# Substitutions in a minibinder against a Blastocladiales ubiquitin-like domain-containing protein

Target sequence: MADDRKPDVKPAAGGAVQQVTLKLRDPQGNEIEFKVKSTTKFHKIAKAYADKKNIDLAGLRFQVDGERVDLLSEQTVSELDLEDGDIVDVEINQVGGGPAPL

Starting minibinder: NSSSDDEDDIDWVVLKLQIIYQEIGSAERVIAALRGGGFAELAKNYPKLVAAYDKLKAKGKLDAIIEEFEEMVKKN

Folding the sequences together gives this model.
């Protein structure tokens, strides 16, 4: 962990809009870089990624620091505690196990 | 149909413009296409993007798209 304090609460206390560069990285190590505002809702970034990869968004899972991102929650970059240079892990849902996705 | 709907669309469009910018290597070509027409040809592989651009342009939001895109690509 690079140089962070112990977090207590992770709201965007400052409210300031900052530009944040995020890297969306698949399990193969391929990365797509997006520069966004800290107020950008993450589901928009996910949607742009899915469209670029030509994969249905429902077939993707996004994780930040090991925790799954709920795209329906409309969380922003700052609400997910994403900072400049952070990596979001992208996983493709397996279909071999007989999923019943919504 | 709320007023915040347009800002969400602008954000999404600017994200996709960054992808095109990385493919072409010229922010000026993207901006010229946004302003002068020919964007549908530039982004022909992204029909949803062209549709969103057309809707936002018709609402007078083209300047907002260009301004936001310029800010995102102007980083040193």
């Amino acid at each position: 962990m690079a140089d962070d304090r112990k977090p207590d609460v992770k709201p965007a206390a400052g409210g300031a809009v900052q530009q944040v560069t995020l890297k969306l990285r698949d399990p193969q190590g391929n990365e797509i870089e997006f520069k966004v505002k800290s107020t950008t809702k993450f589901h928009k970034i996910a949607k742009a990624y899915a469209d670029k990869k030509n994969i249905d968004l429902a077939g993707l899972r996004f994780q930040v620091d090991g925790e799954r991102v709920d795209l329906l929650s409309e969380q922003t970059v700052s609400e997910l505690d994403l900072e400049d240079g952070d990596i979001v892990d992208v996983e493709i849902n397996q279909v071999g196990g007989g999923p019943a996705p919504l | 149909n709320s007023s915040s709907d347009d800002e969400d669309d602008i954000d999404w469009v600017v994200l996709k413009l960054q992808i095109i910018y990385q493919e072409i290597g010229s922010a000026e070509r993207v901006i010229a296409a946004l302003r002068g027409g020919g964007f549908a040809e530039l982004a022909k592989n992204y029909p949803k993007l062209v549709a969103a651009y057309d809707k936002l342009k018709a609402k007078g939001k083209l300047d907002a798209i260009i301004e936001e895109f310029e800010e995102m690509v102007k980083k040193n």

All structures and binding effects described here were computed, not measured.

## Step 1: E23D/M72F

In the E23D/M72F variant, predicted recognition of the target was poorer. Asp23, in the binder's first helix, kept the salt bridge to target Lys52. In the fifth helix, Met72 had rested against target Gln19, Lys35 and Lys37, whereas the stiffer Phe72 met Lys35 and Val36. The starting design remained the reference.

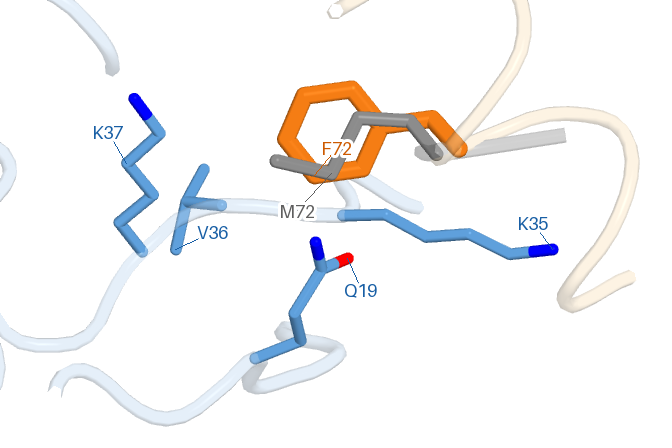
M72F beside target Gln19, Lys35, Val36 and Lys37, with the old side chain gray, the new one orange and target residues blue. Each close-up shows one of several predicted models, with close polar atoms joined by dashes; some don't hold up in repeat predictions, and the text doesn't count them.

## Step 2: D11E/W12Y

According to the model, D11E/W12Y likely enhanced binding. In the first helix, Asp11 had lacked a stable contact, but the longer Glu11 hydrogen-bonded to target Thr40. Tyr12 kept tryptophan's contact with target Lys47, added Ala48 and hydrogen-bonded to Asp51. Either substitution could have helped, and the pair became the reference.

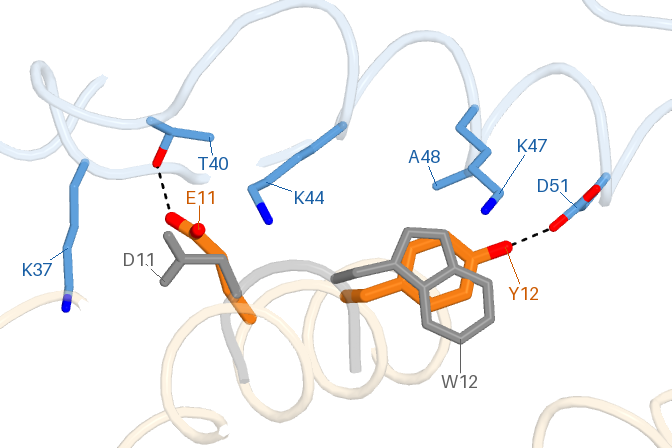
W12Y and D11E near target Thr40, Lys47, Ala48 and Asp51.

## Step 3: E7A/E68A/M72Y

E7A/E68A/M72Y greatly destabilized the predicted complex, leaving no reliable binding pose. Binder Glu7 had made no lasting contact, but Glu68 had paired with target Lys37, which alanine cannot do, and Met72 had lain against Lys35 and Lys37. Disturbing that patch was a plausible cause. The reference stood.

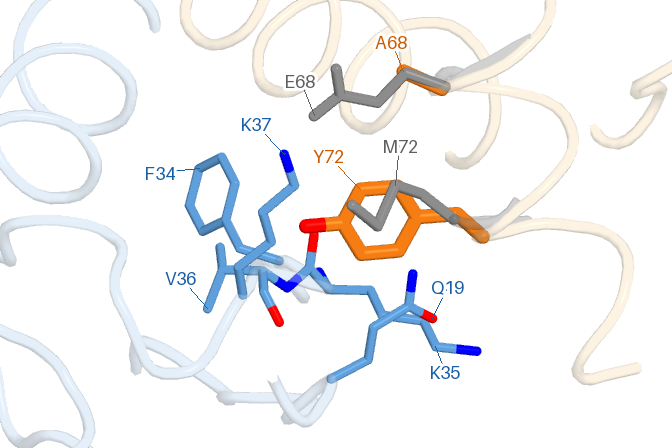
M72Y and E68A, overlaid on the earlier pose, near target Lys35 and Lys37.

## Step 4: E11R/Q22Y/E23Y

With E11R/Q22Y/E23Y, modelled recognition was far poorer, and the binder could not be placed with confidence. Three polar links from its first helix had been at stake: Glu11 to target Thr40, Gln22 to the Glu33 backbone and Glu23 to Lys52. Removing two acids and adding arginine may also have suited this lysine-rich surface badly. The variant was dropped.

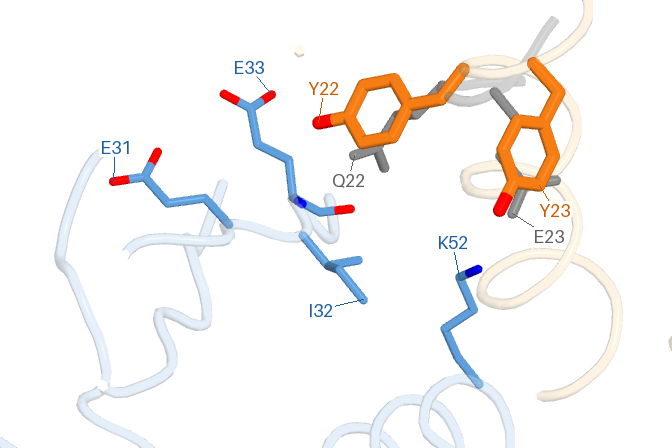
Q22Y and E23Y, superposed on the earlier pose, near target Glu33 and Lys52.

## Step 5: L42I/A52K

The model suggested that L42I/A52K diminished binding. Neither position, in the binder's third and fourth helices, engaged the target steadily before or after. Binder Gln22 stopped packing against target Glu33, but the contacts did not reveal why. Neither substitution was kept.

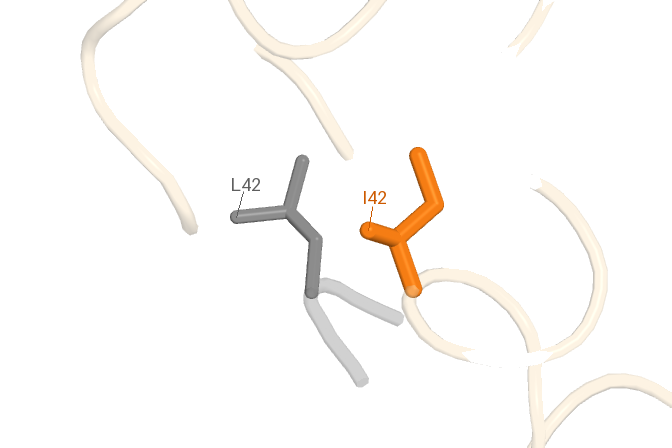
L42I, with no target residue near enough to draw.

## Step 6: K16M/Y46M/K75P

K16M/Y46M/K75P greatly stabilized the computed complex. Binder Met16 gave up lysine's salt bridge to target Asp51 but lay across Ala48, Asp51 and Lys52, where a flexible nonpolar chain could cover their aliphatic carbons. In the binder's loops, Met46 settled against target Lys52, which tyrosine had only grazed, and Pro75 brushed Lys35.

Elsewhere, binder Ile19 gained target Ile32 and binder Lys48 paired with Asp51, while Glu11 lost target Thr40. No one substitution could be credited, and all three entered the reference.

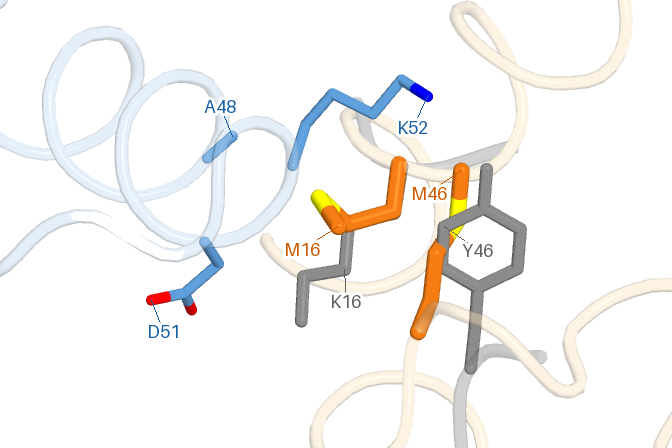
K16M and Y46M beside target Ala48, Asp51 and Lys52.

## Step 7: Q22D/E23W

In the Q22D/E23W variant, predicted recognition was much poorer. Both positions lost their hold on the target. Unlike glutamine, binder Asp22 had no side-chain donor to offer the backbone of target Glu33, and neutral Trp23 could not form a salt bridge with Lys52. The reference was unchanged.

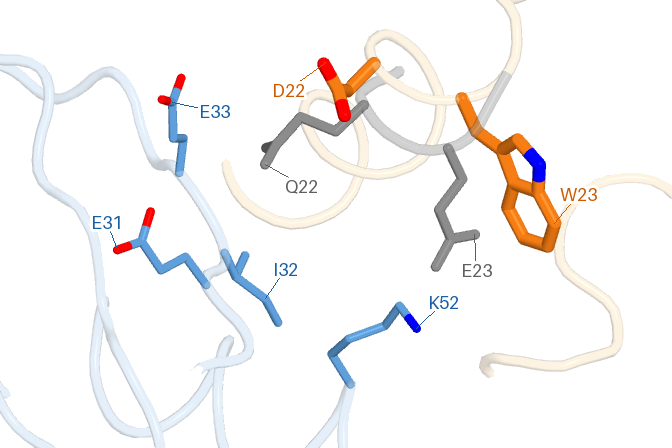
Q22D and E23W near target Glu33 and Lys52.

## Step 8: L15K/K48L/N76H

By the model's account, L15K/K48L/N76H sharply diminished binding, and no dependable pose emerged. Binder Leu15 had nestled against target Phe34, Lys44 and Ala48, a largely nonpolar site where a charge would probably be costly. The other substitutions replaced binder Lys48, which had paired with target Asp51, and Asn76, which had hydrogen-bonded to Lys35. None was retained.

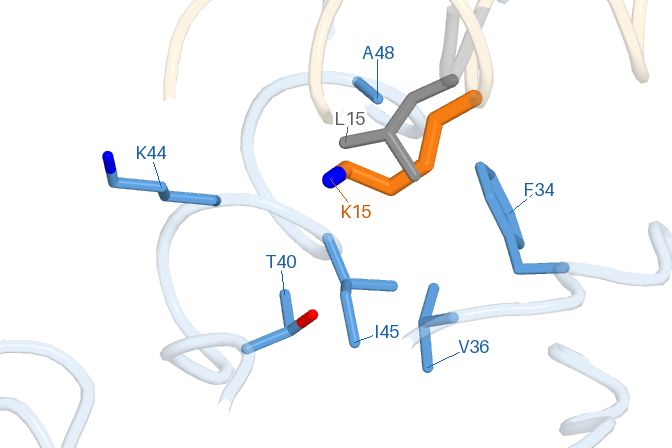
L15K among target Phe34, Lys44, Ile45 and Ala48.

## Step 9: E11W/N76D

E11W/N76D destabilized the modelled complex. In the current reference, binder Glu11 formed a salt bridge with target Lys44, whereas Trp11 leaned on Lys37. At the binder's C-terminus, Asp76 lost the hydrogen bond to target Lys35. The new packing apparently did not repay these polar losses, and the reference stayed.

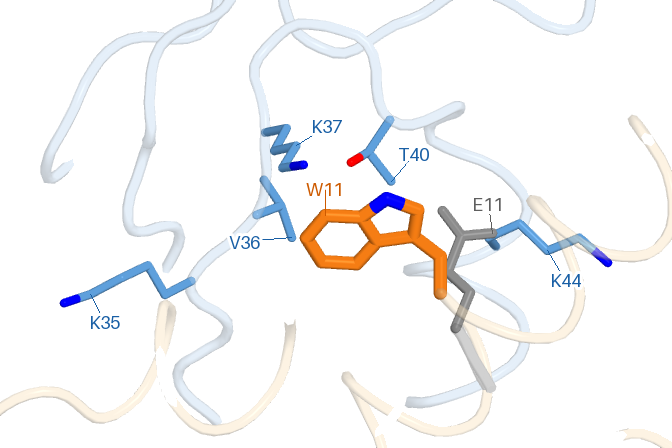
E11W near target Lys37, Thr40 and Lys44.

## Step 10: D8E/E23D

With D8E/E23D, predicted recognition was essentially intact. Binder Glu8 paired with target Lys44 just as aspartate had. The shorter Asp23 lost target Lys52 this time, suggesting that this salt bridge was dispensable, unless Glu8 compensated. The variant was not adopted.

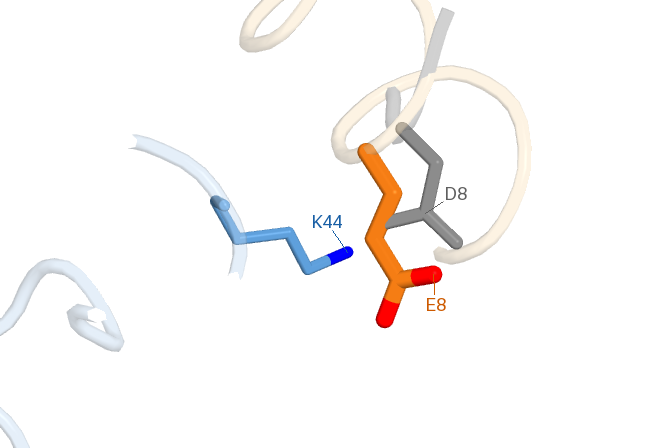
D8E beside target Lys44.

## Step 11: Q18D/M46W

The calculations indicated that Q18D/M46W greatly diminished binding. Binder Asp18 preserved the contacts with target Lys35, and Trp46 kept Lys52 while adding a hydrogen bond to the Asp51 backbone, so local contacts did not explain the drop. Elsewhere, binder Leu15 lost target Phe34 and Met72 lost Lys37, hinting at a shifted fit. The reference held.

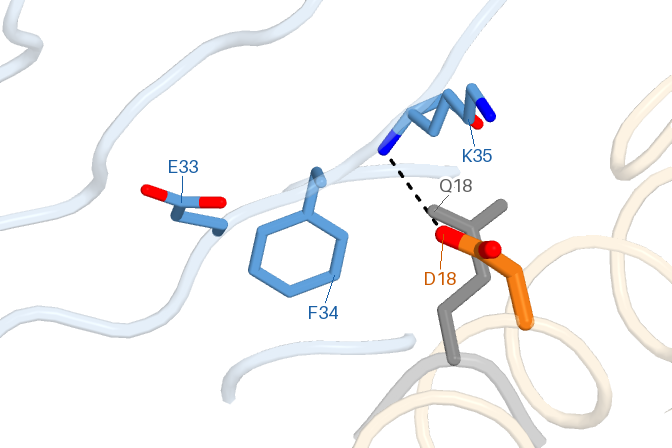
Q18D near target Glu33, Phe34 and Lys35.

## Step 12: D9R/K48N

D9R/K48N stabilized the predicted complex. Binder position 9 had no persistent target contact with either residue. In the binder's fourth helix, Lys48 had paired with target Asp51 but sat close to the like-charged Lys47. Neutral Asn48 hydrogen-bonded to Asp51, plausibly keeping the partner without the repulsion, although Arg9 could have acted indirectly. Both joined the reference.

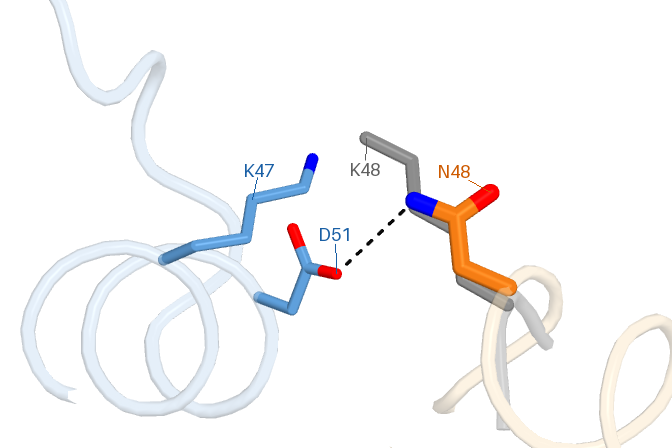
K48N beside target Lys47 and Asp51.

## Step 13: Y12Q/N76Q

In the Y12Q/N76Q variant, computed recognition was far poorer. Binder Gln12 hydrogen-bonded to the backbone of target Lys44 but gave up tyrosine's contacts with Lys47 and Asp51. Position 76 made only glancing contact before and after, so the missing ring seemed the likelier cause. The variant was set aside.

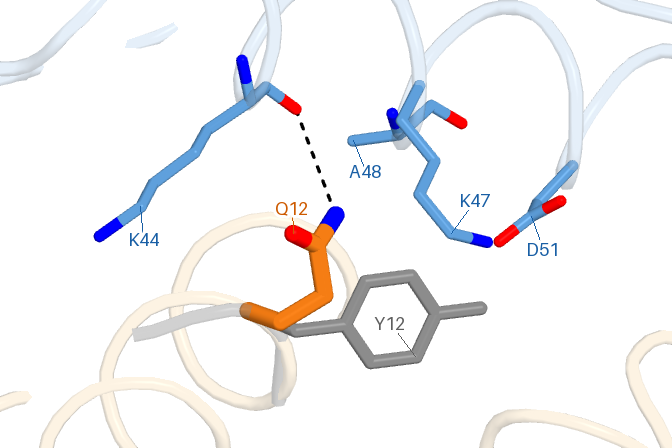
Y12Q near target Lys44, Lys47, Ala48 and Asp51.

## Step 14: Q18Y/M46D

In the model, Q18Y/M46D likely diminished binding. Binder Tyr18 spread over target Glu33, Phe34 and Lys35 and hydrogen-bonded to Glu33, but lost glutamine's bond to the Lys35 backbone. Asp46 brought a negative charge close to target Asp51. As in step 11, binder Leu15 lost Phe34 and Met72 lost Lys37. The reference was kept.

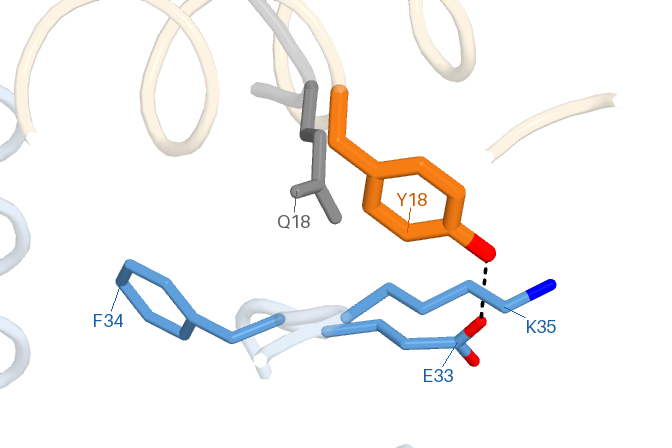
Q18Y beside target Glu33, Phe34 and Lys35.

## Step 15: E11V/Q22W/E68D

E11V/Q22W/E68D severely destabilized the modelled complex. Binder Val11 still touched target Lys44 but could not pair with its charge, Trp22 lost the hydrogen bond to the Glu33 backbone, and Asp68 apparently fell short of Lys37. The three losses could not be weighed separately, and nothing was carried forward.

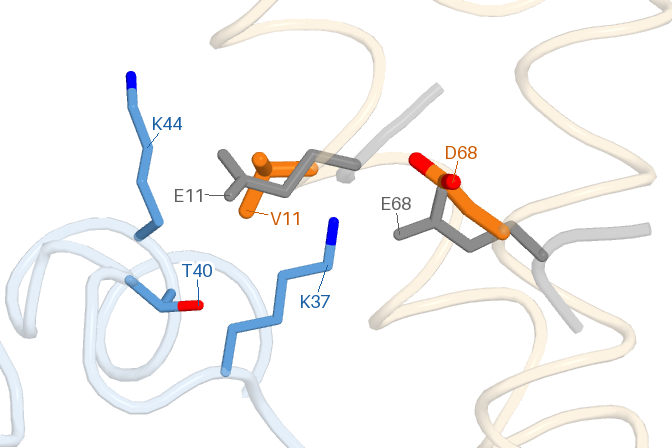
E11V and E68D near target Lys37, Thr40 and Lys44.

## Step 16: E7D/L56K/M72I

With E7D/L56K/M72I, predicted recognition was much poorer. Binder positions 7 and 56 made no steady target contact either way. The shorter, branched Ile72 kept target Lys35 but lost Lys37. Methionine's reach may have mattered, though Lys56 could also have disturbed the binder's fourth helix. The reference remained.

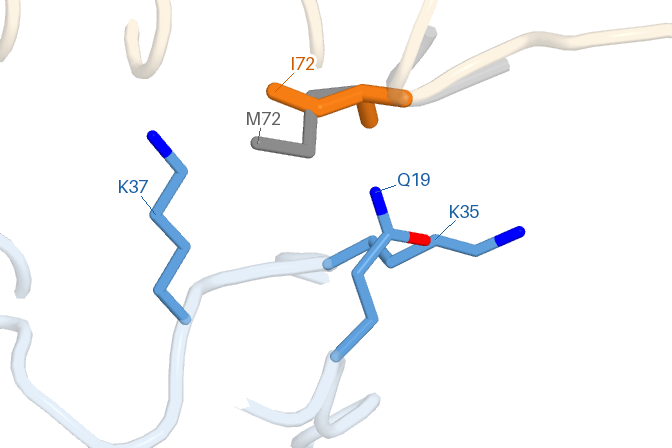
M72I near target Gln19, Lys35 and Lys37.

## Step 17: D8N/Y12F

From the model, D8N/Y12F likely had little effect on binding. Binder Asn8 held target Lys44 by a hydrogen bond in place of a salt bridge. Phe12 still lay against target Asp51, without the hydrogen bond or the Lys47 contact. Alongside step 13, this suggested that the ring mattered more than its hydroxyl. The reference was not replaced.

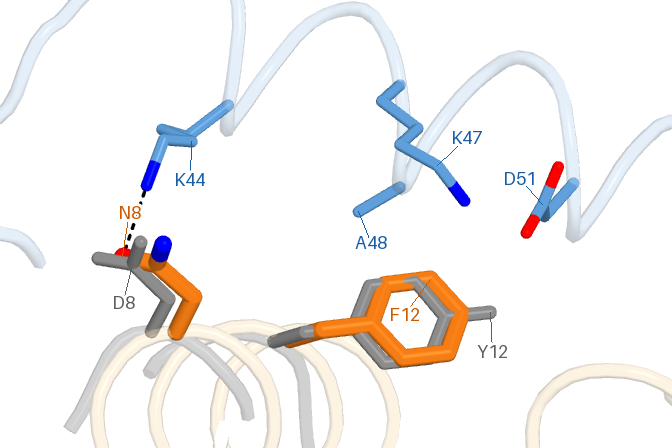
Y12F and D8N near target Lys44, Lys47 and Asp51.

## Step 18: Q22W/N45H

Q22W/N45H greatly destabilized the computed complex. Binder Trp22 rested on target Glu33 without glutamine's hydrogen bond to its backbone. The backbone of His45, in a binder loop, gained a hydrogen bond to target Asn54, which apparently did not compensate. The variant was discarded.

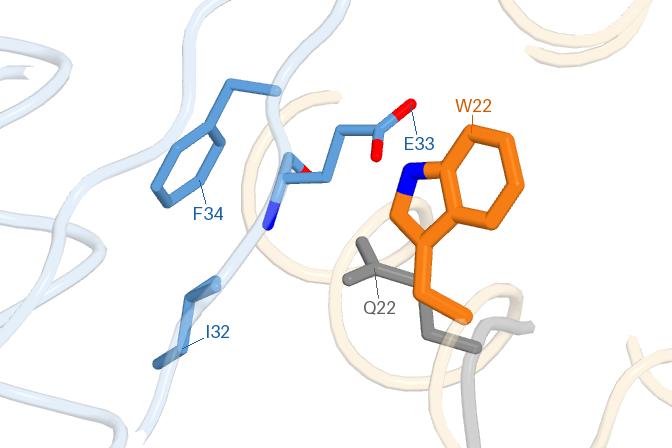
Q22W beside target Ile32, Glu33 and Phe34.

## The final design

The best design was the reference from step 12, carrying D9R/D11E/W12Y/K16M/Y46M/K48N/K75P. It had a confidently modelled interface and was predicted to bind far better than the starting design.

Final sequence: NSSSDDEDRIEYVVLMLQIIYQEIGSAERVIAALRGGGFAELAKNMPNLVAAYDKLKAKGKLDAIIEEFEEMVKPN

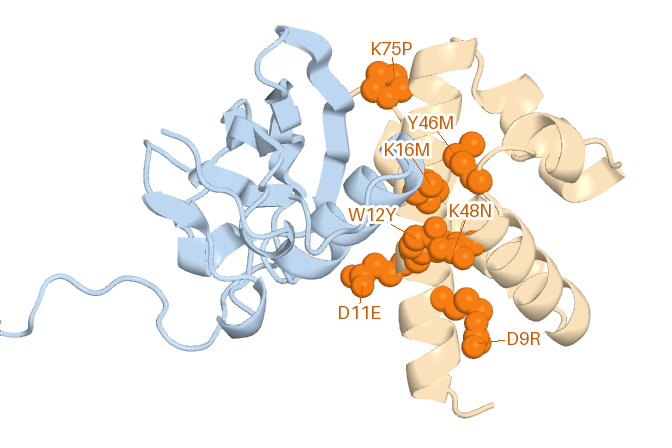
The final complex, with the target pale blue, the binder pale orange and side chains that differ from the start as orange spheres.

## What the predictions favored

The binder's first helix carried most of the interface. The predictions favored nonpolar Leu15, Met16 and Ile19 over target Ile32, Phe34, Ala48 and Lys52, and an aromatic ring, tyrosine or phenylalanine, at binder position 12 against target Asp51. Glutamines at binder positions 18 and 22 supplied hydrogen bonds to the target backbone at Lys35 and Glu33.

Around this center, the models favored binder Glu11 opposite target Lys44, Glu68 opposite Lys37, flexible Met72 across Lys35 and Lys37, and neutral Asn48 beside Asp51. The binder's salt bridges from positions 8 and 23 appeared less essential, tolerating asparagine and aspartate, respectively.

Substitutions to avoid, by these predictions, included a charge at binder position 15, loss of the ring at 12, aromatic or acidic residues at 18, 22 or 46, removal of the acid at 11, shortening of Glu68, and rigid or branched residues at 72. Every step combined substitutions, so these preferences remained inferences.